Side-chain replacements in a minibinder against a Bacillota target

The target is a polymerase/histidinol phosphatase N-terminal domain-containing protein from Bacillota, possibly just one domain of it.

Target sequence: MLVDMHLHECTYSTDSFLHLEEIVSIARQKGLDAICITDHDSMGLRERAEAYSREIGYPIFVGVEFFSLWGDITAWGIDGIPDHRIDAQDFIDLVREKDGFCVSCHPFRNNNRGLREHLRDVHGLDGVEVLNGSTPLEENRTALRFCRELGLKAIGASDAHVPEQVGKYVTWLPETVTTLPDFVTALHTLETRPAIWTGSGYDVVTEF

Starting binder, 75 residues: GDDDDDLELVIAVPLPEGLVMIVIKQGDEYKLGAMKEEEFDEDDLENLLNFWFLLFDDEEDAREMVEKLNERKQQ

Here is the predicted structure of the unmutated complex.
């Protein structure tokens, strides 16, 4: 399956220019099997996104992009988040307590939103966003080196805030799933690989 | 590096619902983002870098996107 694991919808990500229906339209045109909505510090879209997913028969998995004190972490399979910023390790522990899945987002983006070298200091992190659609290629390559060093799961995602970004990078899994619990299980138990939009399909890669 | 220290706020455009769209020049790159107007401080360039999501090599392309997104928010 091909899934974009990092998308912002304008209702709860105020810096996004994307509406849910538009994200789904673009994702389907690119042949994506599912999308993840990971709004800034909110899972508030979950009820509406799940209802829309059932209405149209297209899988939508709602997680969150949580701004920890050490940088952004996306997570799935949790019911709530802290009402304030906490250390990355404490947030990872919350996700693991719920048997969820968590990813360090754009860890080497040139700002204060990535874990950077702290990737070596945390335990229980599941994945690294090695291809982030908003992050320059050299910082993505650094993320890949750390991901491989640490033996973590490689994730591709767009981090889209505008239509042009949707599905730029995505994640490949060897099986298709349609529910959030099955998606979290698949992420833990199956291989993941990043994939690159070529203009007419996806190139599933191990290096770049 | 030294390029990381060369920051310039090129564009700040107010949008509906208390949002501001920004473009920051860093080295040869133009970084487009958006943030809440209440958090916007034009003198705190390092903080503004936490809100970008598009990157351009050319100022004109960044300005064109600013115009496109501004029109989109007006609809």
């Amino acid at each position: 399956m091909l899934v974009d694991m990092h998308l912002h919808e304008c209702t709860y990500s105020t810096d996004s220019f994307l509406h849910l229906e538009e994200i789904v339209s673009i994702a389907r045109q690119k042949g994506l099997d599912a999308i993840c909505i990971t709004d800034h510090d909110s899972m508030g879209l979950r009820e509406r996104a799940e209802a829309y997913s059932r209405e149209i028969g297209y899988p939508i998995f709602v997680g969150v992009e949580f701004f920890s004190l050490w940088g952004d972490i996306t997570a799935w399979g949790i019911d709530g988040i802290p009402d304030h910023r906490i250390d990355a390790q404490d947030f990872i522990d919350l996700v693991r307590e719920k048997d969820g899945f968590c990813v360090s987002c754009h860890p080497f983006r040139n700002n204060n939103r990535g874990l950077r070298e702290h990737l070596r200091d945390v335990h229980g992190l599941d994945g690294v966003e090695v291809l982030n659609g908003s992050t320059p290629l050299e910082e993505n390559r650094t993320a890949l080196r750390f991901c491989r060093e640490l033996g973590l799961k490689a994730i591709g995602a767009s981090d889209a805030h505008v239509p042009e970004q949707v599905g730029k990078y995505v994640t490949w899994l060897p099986e298709t799933v349609t529910t959030l619990p099955d998606f979290v299980t698949a992420l833990h138990t199956l291989e993941t690989r990043p994939a690159i939009w070529t203009g007419s399909g996806y190139d599933v890669v191990t290096e770049f | 590096g030294d390029d990381d220290d060369d920051l310039e706020l090129v564009i700040a455009v107010p949008l509906p619902e208390g949002l501001v769209m920004i473009v920051i020049k860093q080295g040869d790159e133009y970084k487009l983002g958006a943030m809440k107007e209440e958090e916007f401080d034009e003198d705190d360039l390092e903080n503004l870098l936490n809100f970008w999501f598009l990157l351009f090599d050319d100022e004109e392309d960044a300005r064109e996107m600013v115009e496109k997104l501004n029109e989109r928010k007006q609809q």

Nothing here is measured: the structures and all effects on binding are computed predictions.

1. The first mutant is G1N, at the binder's N-terminus, where the glycine has no lasting contact with the target. On this prediction, G1N would leave binding about the same. The asparagine finds no partner either, as one might expect so far from the interface. The starting sequence remains the working design.

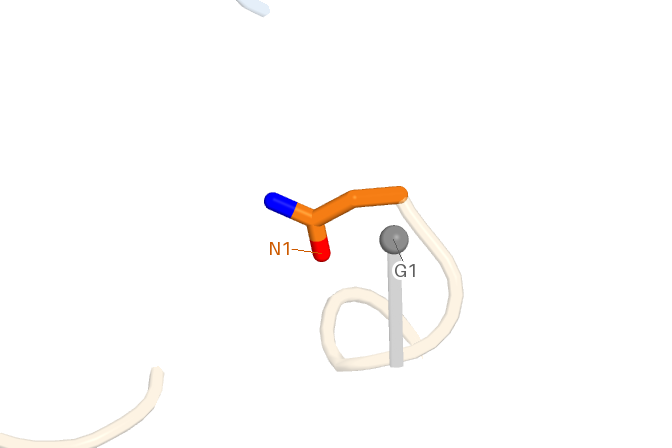
G1N in close-up, with no target residue near enough to draw; the close-ups show old side chains in gray, new ones in orange and target residues in blue. Dashes in these pictures mark polar contacts in a single prediction; a bond that most other predictions lack is treated as absent in the text.

2. This mutant combines L49N, N50T and L69I. In binder helix 1, L49 makes a backbone hydrogen bond to target N111, while N50 bonds to the target's N112 backbone and rests against its R113. L69, in helix 2, lies against target F17 and V162. The takeaway is that predicted binding deteriorates sharply. No reliable pose emerges, so we cannot inspect new contacts or single out a replacement. All three are dropped.

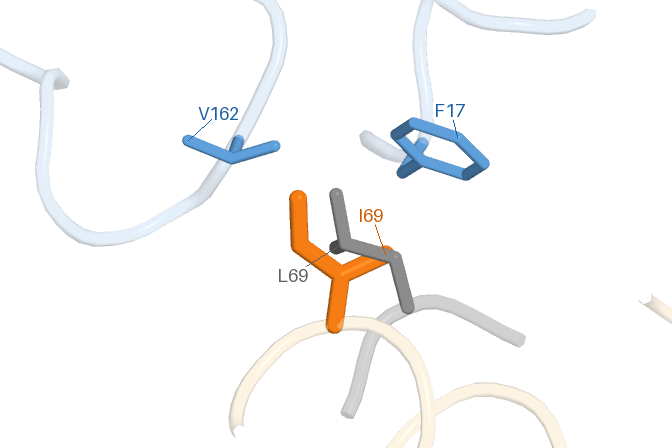
L69I, with target F17 and V162.

3. Next come D4T, L15Q and K73I. Binder D4, in a loop, hydrogen-bonds to target N110, while L15 in strand 1 and K73 in helix 2 both lean on target F17. With these replacements, the modelled complex forms less readily. I73 still meets that ring, but T4 and Q15 have no steady partners. Elsewhere, binder M21 reaches target F17, R72 reaches target P163, and L19 leaves target T14. The lost hydrogen bond and leucine packing may outweigh the gains. The mutant is set aside.

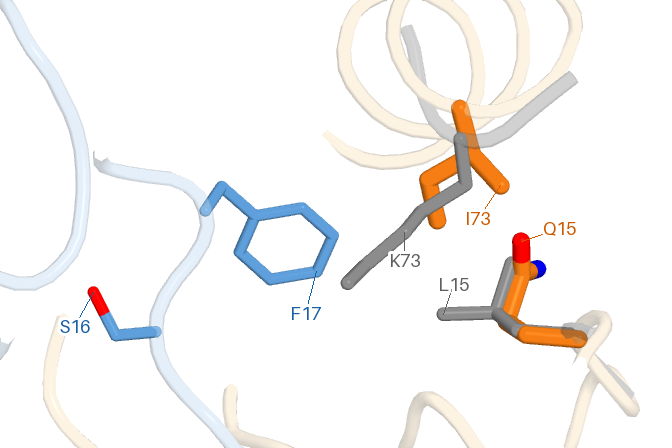
K73I and L15Q, with target S16 and F17.

4. R72Y changes a helix 2 arginine that lies along target F17, hydrogen-bonds to its backbone and forms a salt bridge with target E22. Predicted affinity decreases, with the working design as reference. Tyrosine keeps the packing and hydrogen-bonds to E22, but the backbone bond is gone and a neutral ring cannot make a salt bridge. This site probably wants arginine's charge and hydrogen-bond donors, and R72 stays.

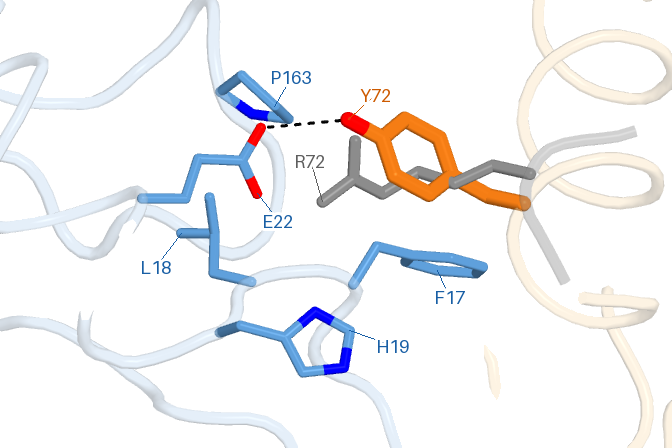
R72Y, with target F17, L18, H19, E22 and P163.

5. L19T replaces a leucine in binder strand 2 that sits against target T14. The replacement is predicted to make the binder bind better. Threonine only grazes T14, so the contacts do not explain the gain. A polar side chain may simply be more comfortable than leucine beside the target's polar T14 and D15. L19T enters the working design.

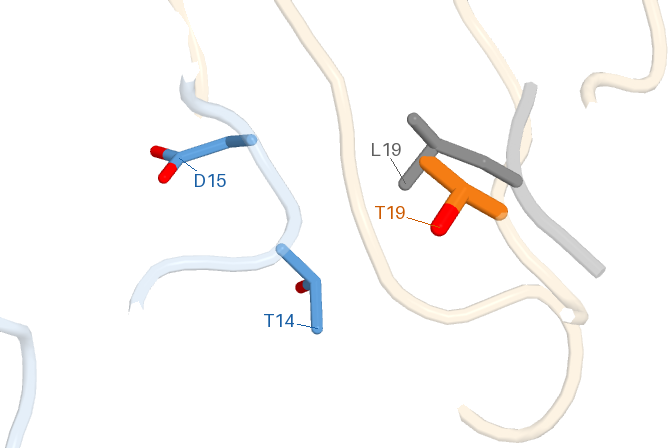
L19T, with target T14 and D15.

6. Here the replacements are K31R, L54R and K73Y. Binder K31, in strand 3, brushes target N110, and L54, in strand 4, nestles against target V162 and Q165. K73 contacts target F17 and, in the working design, hydrogen-bonds to the target's S16 backbone. Relative to that design, the mutant greatly weakens the predicted association. R31 remains marginal, R54 trades the leucine's packing for a salt bridge to target E164, and Y73 keeps F17 but loses the hydrogen bond. Binder F53 gains target V162. An exposed ion pair may be poor compensation for lost nonpolar packing, though the effects cannot be separated. None is kept.

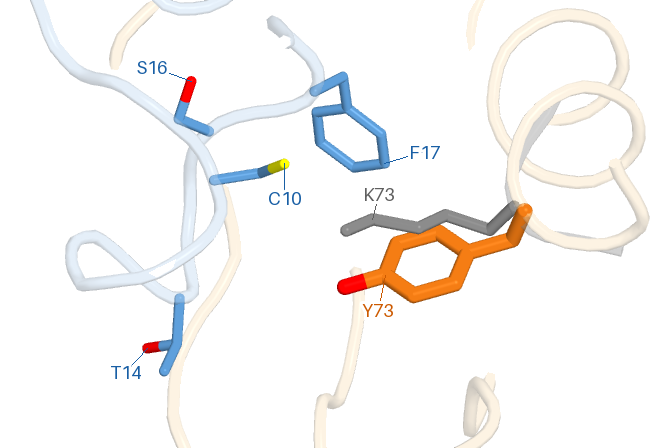
K73Y, with target C10, T14, S16 and F17.

7. L55P alters a strand 4 leucine that now makes only glancing contact with target P136. On this prediction, L55P would make binding weaker. The proline just skims target S134. Little contact is lost, so the cause may lie in the backbone: proline lacks an amide hydrogen and fits strands poorly, which could disturb the neighbouring binder residues 53 and 54. The leucine stays.

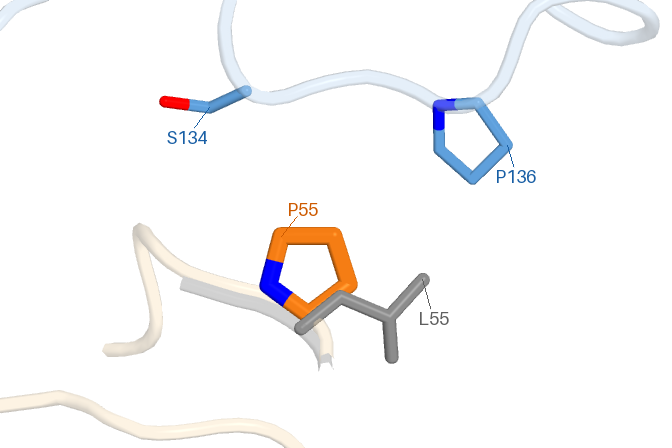
L55P, with target S134 and P136.

8. This mutant carries Q26S, F53L and L69F. Binder Q26, in strand 2, lightly touches target N110. F53, in strand 4, lies against target D15, F17 and H161 and makes backbone hydrogen bonds to target S134 and Q165, while L69 meets target F17 and V162. The upshot is that predicted binding deteriorates badly. S26 has no stable contact, L53 retains only H161 and Q165, and F69 adds target P163. Binder T19, M21 and A34 find new contacts around target T14 and F17, but A34 leaves target D15, and L49 and N50 lose their bonds to target N111 and N112. Such scattered changes suggest that the whole binder shifts. The working design is unchanged.

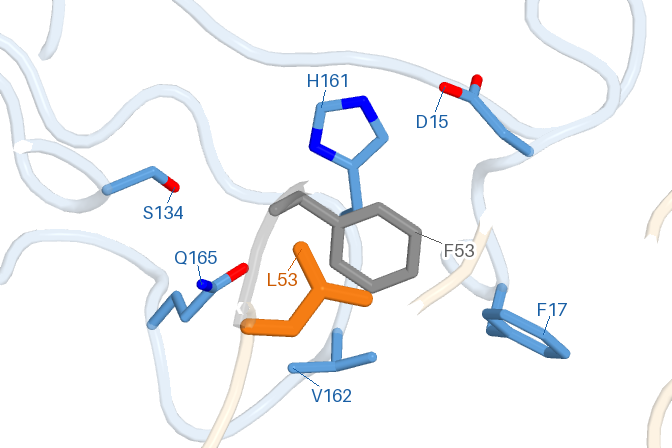
F53L, with target D15, F17, S134, H161, V162 and Q165.

9. Now we have K36V, L54E and L69N. Binder K36, in strand 3, rests on target T14, and the two leucines share target V162, with L54 also meeting target Q165 and L69 target F17. After these replacements, the complex is predicted to form far less readily. The binder has no trustworthy placement. Putting polar groups in place of both leucines on a hydrophobic patch is a plausible cause, although K36V may contribute. All are discarded.

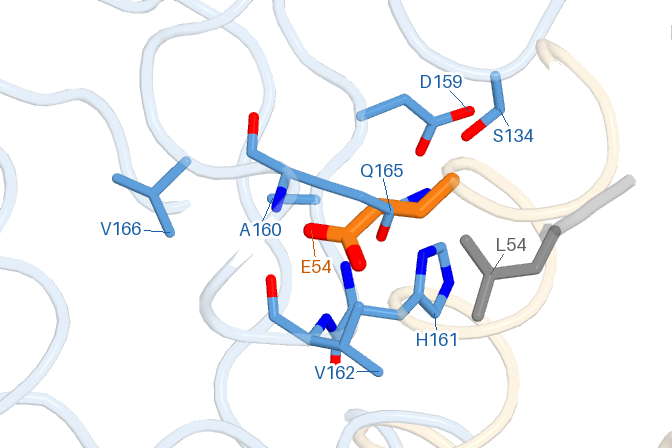
L54E, with the mutant laid onto the earlier design's pose, among target S134, D159, A160, H161, V162, Q165 and V166.

10. The next mutant has I22T, F53I and L55Y. Binder I22, in strand 2, has no regular target partner. F53 lies among target D15, F17 and H161, with backbone bonds to target S134 and Q165, and L55 grazes target P136. Predicted affinity increases over that of the working design. T22 stays clear of the target, I53 preserves the phenylalanine's contacts, and Y55 spreads across target S134, T135 and P136. Binder Q26 gains a hydrogen bond to the target's N110 backbone, and W52 shifts its packing from target S134 toward N110 and N111. The broad tyrosine ring and strand-favoring isoleucine could both help, but no replacement is tested alone. All three join the working design.

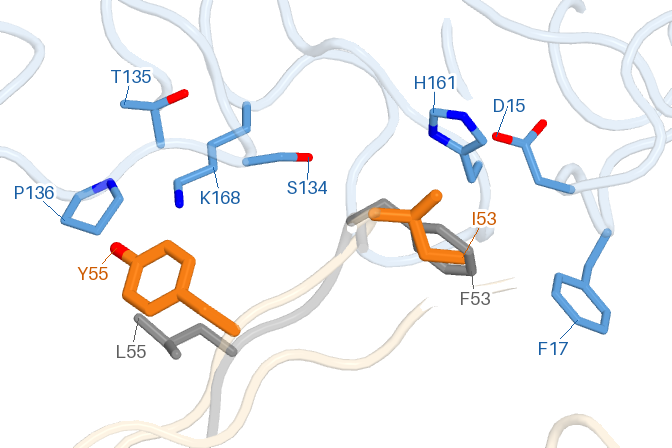
F53I and L55Y, with target D15, F17, S134, T135, P136, H161 and K168.

11. T19Q returns to strand 2, where the binder's threonine only skirts target T14. In the model, the replacement makes the binder bind much as before. Glutamine reaches far enough to hydrogen-bond to the T14 backbone, but an exposed bond competes with water and may be worth little. Either polar residue seems acceptable, and T19 is retained.

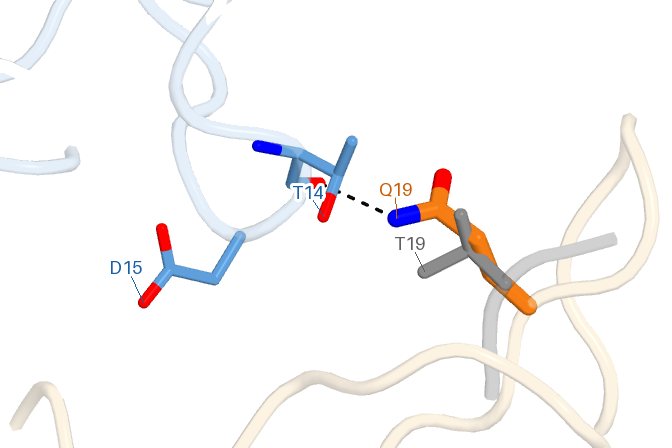
T19Q, with target T14 and D15.

12. This mutant combines N50P, Y55R and L69R. Binder N50 bonds to the target's N112 backbone and lies against its N112 and R113. Y55 covers target S134 through P136, and L69 meets target F17 and V162. Relative to the working design, these replacements severely weaken the predicted association. The model cannot settle on a pose. Proline removes a hydrogen-bonding side chain and may distort helix 1, while the arginines bring charge to packing sites, so any could be responsible. None is carried forward.

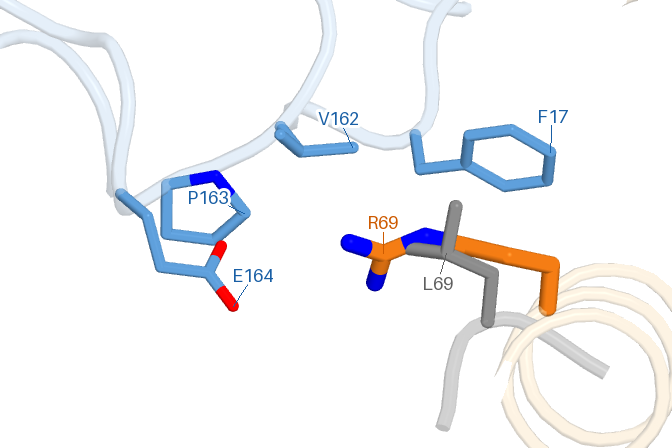
L69R, with target F17, V162, P163 and E164.

13. W52F changes the binder's loop tryptophan, which contacts target R109, N110, N111 and P136. Its backbone hydrogen-bonds to R109, and its side chain to the target's S134 backbone. On this prediction, W52F would make binding weaker. Phenylalanine touches only R109 and S134, and neither hydrogen bond survives. The indole's breadth and NH donor probably both help it bridge these two target loops. W52 stays.

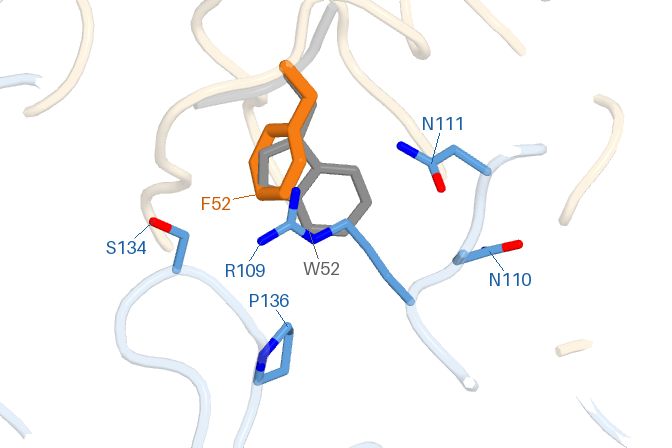
W52F, with target R109, N110, N111, S134 and P136.

14. Next are A34V, K36I and L69F. In binder strand 3, A34 sits against target D15 and K36 against target T14, while L69 contacts target F17 and V162. The takeaway is a steep deterioration in predicted binding. V34 adds target F17 and F69 adds target P163, but I36 scarcely reaches T14. Binder W52 loses target N111, and I53 loses F17. Extra bulk around F17 may push the binder out of position, which would also fit the earlier mutant containing L69F. The replacements are dropped.

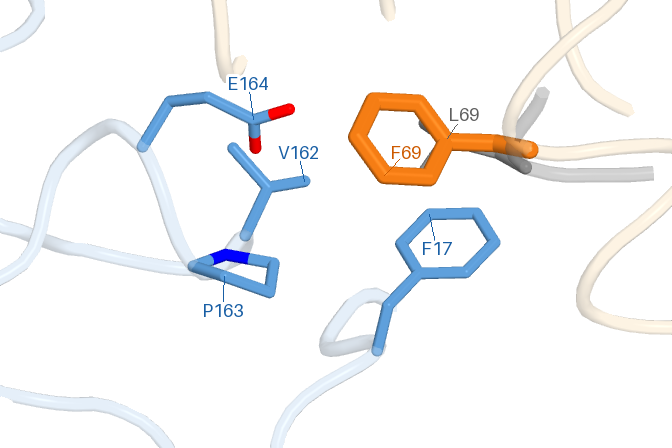
L69F, with target F17, V162, P163 and E164.

15. This mutant carries K36R, N50F and R72N. Binder K36 rests on target T14, and N50 holds target N112 and R113. R72 bonds to the target's F17 backbone, lies against its F17 and P163, and pairs with its E22. With these replacements, the modelled complex forms much less readily. R36 and N72 make only fleeting contact with T14 and F17 respectively, and F50 meets target N111 instead. Binder Q26, L49 and W52 also lose interactions with target N110 and N111. Removing polar anchors from both binder helices is the likely cost, and the working design stands.

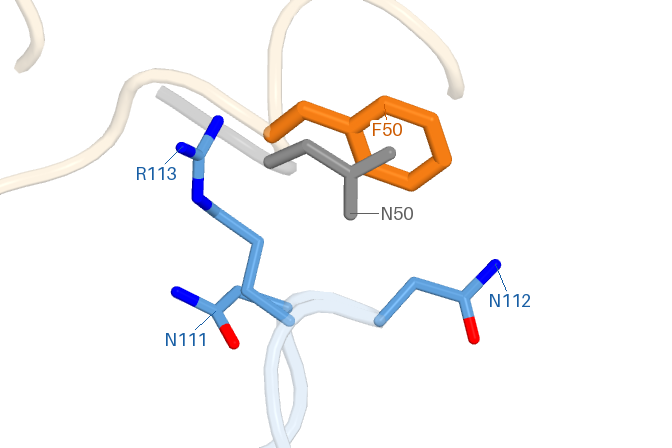
N50F, with target N111, N112 and R113.

16. Here we have W52I, Y55F and N70H. Binder W52 spans the target loops bearing R109 and S134, Y55 covers target S134 through P136, and N70, in helix 2, has no steady partner. Predicted affinity falls far below that of the working design. None of the new residues holds a contact, and binder Q26, L49 and N50 lose their hydrogen bonds to target N110 through N112. Since W52F alone is unfavorable, losing the indole is a reasonable suspect, though the other replacements may contribute. This mutant is not kept.

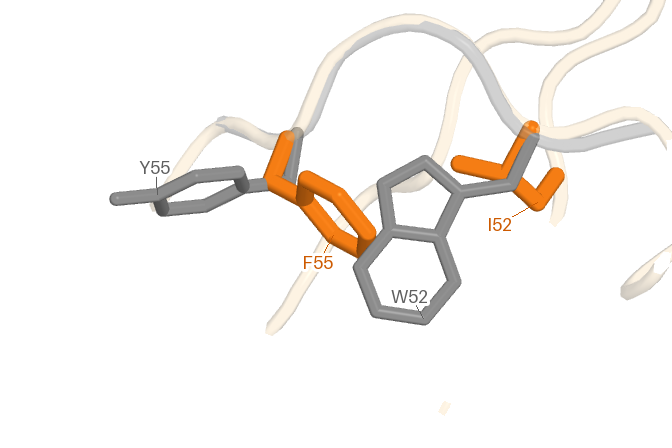
W52I and Y55F, with the old binder laid onto the new pose and no target residue near enough to draw.

The best design is mutant 10, which carries L19T, I22T, F53I and L55Y. It has a confidently modelled interface and is predicted to bind better than the starting binder.

Final sequence: GDDDDDLELVIAVPLPEGTVMTVIKQGDEYKLGAMKEEEFDEDDLENLLNFWILYFDDEEDAREMVEKLNERKQQ

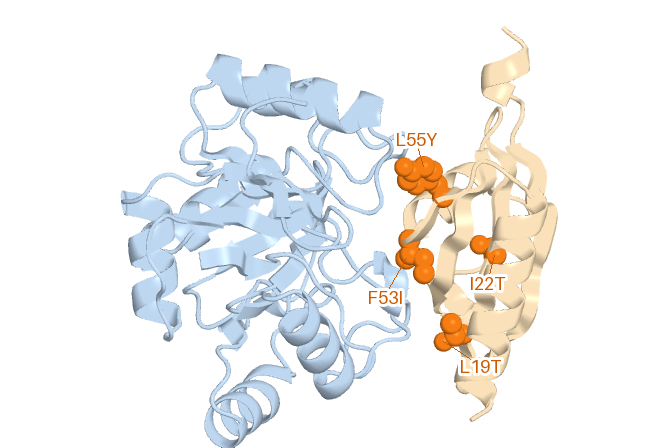
The whole final complex, with the target in pale blue, the binder in pale orange and side chains that differ from the start as orange spheres.

For this target, the predictions favor nonpolar packing around its F17 and V162, supplied by binder L15, I53, L54 and L69, with K73 alongside. They favor tryptophan at binder position 52 to bridge the target's R109 and S134 loops, and arginine at 72 to engage both its F17 backbone and E22. Single replacements support these two choices, as well as threonine or glutamine at binder position 19. Support for isoleucine at 53 and for tyrosine at 55, over target S134 through P136, comes only from a combined change. Binder Q26, L49 and N50 hydrogen-bond to target N110 through N112, and K68, never varied, pairs with target E164.

The predictions disfavor proline at binder position 55, a smaller side chain at 52 and loss of the charge at 72. Every mutant that changes binder N50, L54 or L69 fares much worse, though always with other replacements present. Added bulk near target F17 and charge against V162 also look risky, and a new contact seems a poor trade when it unseats existing ones.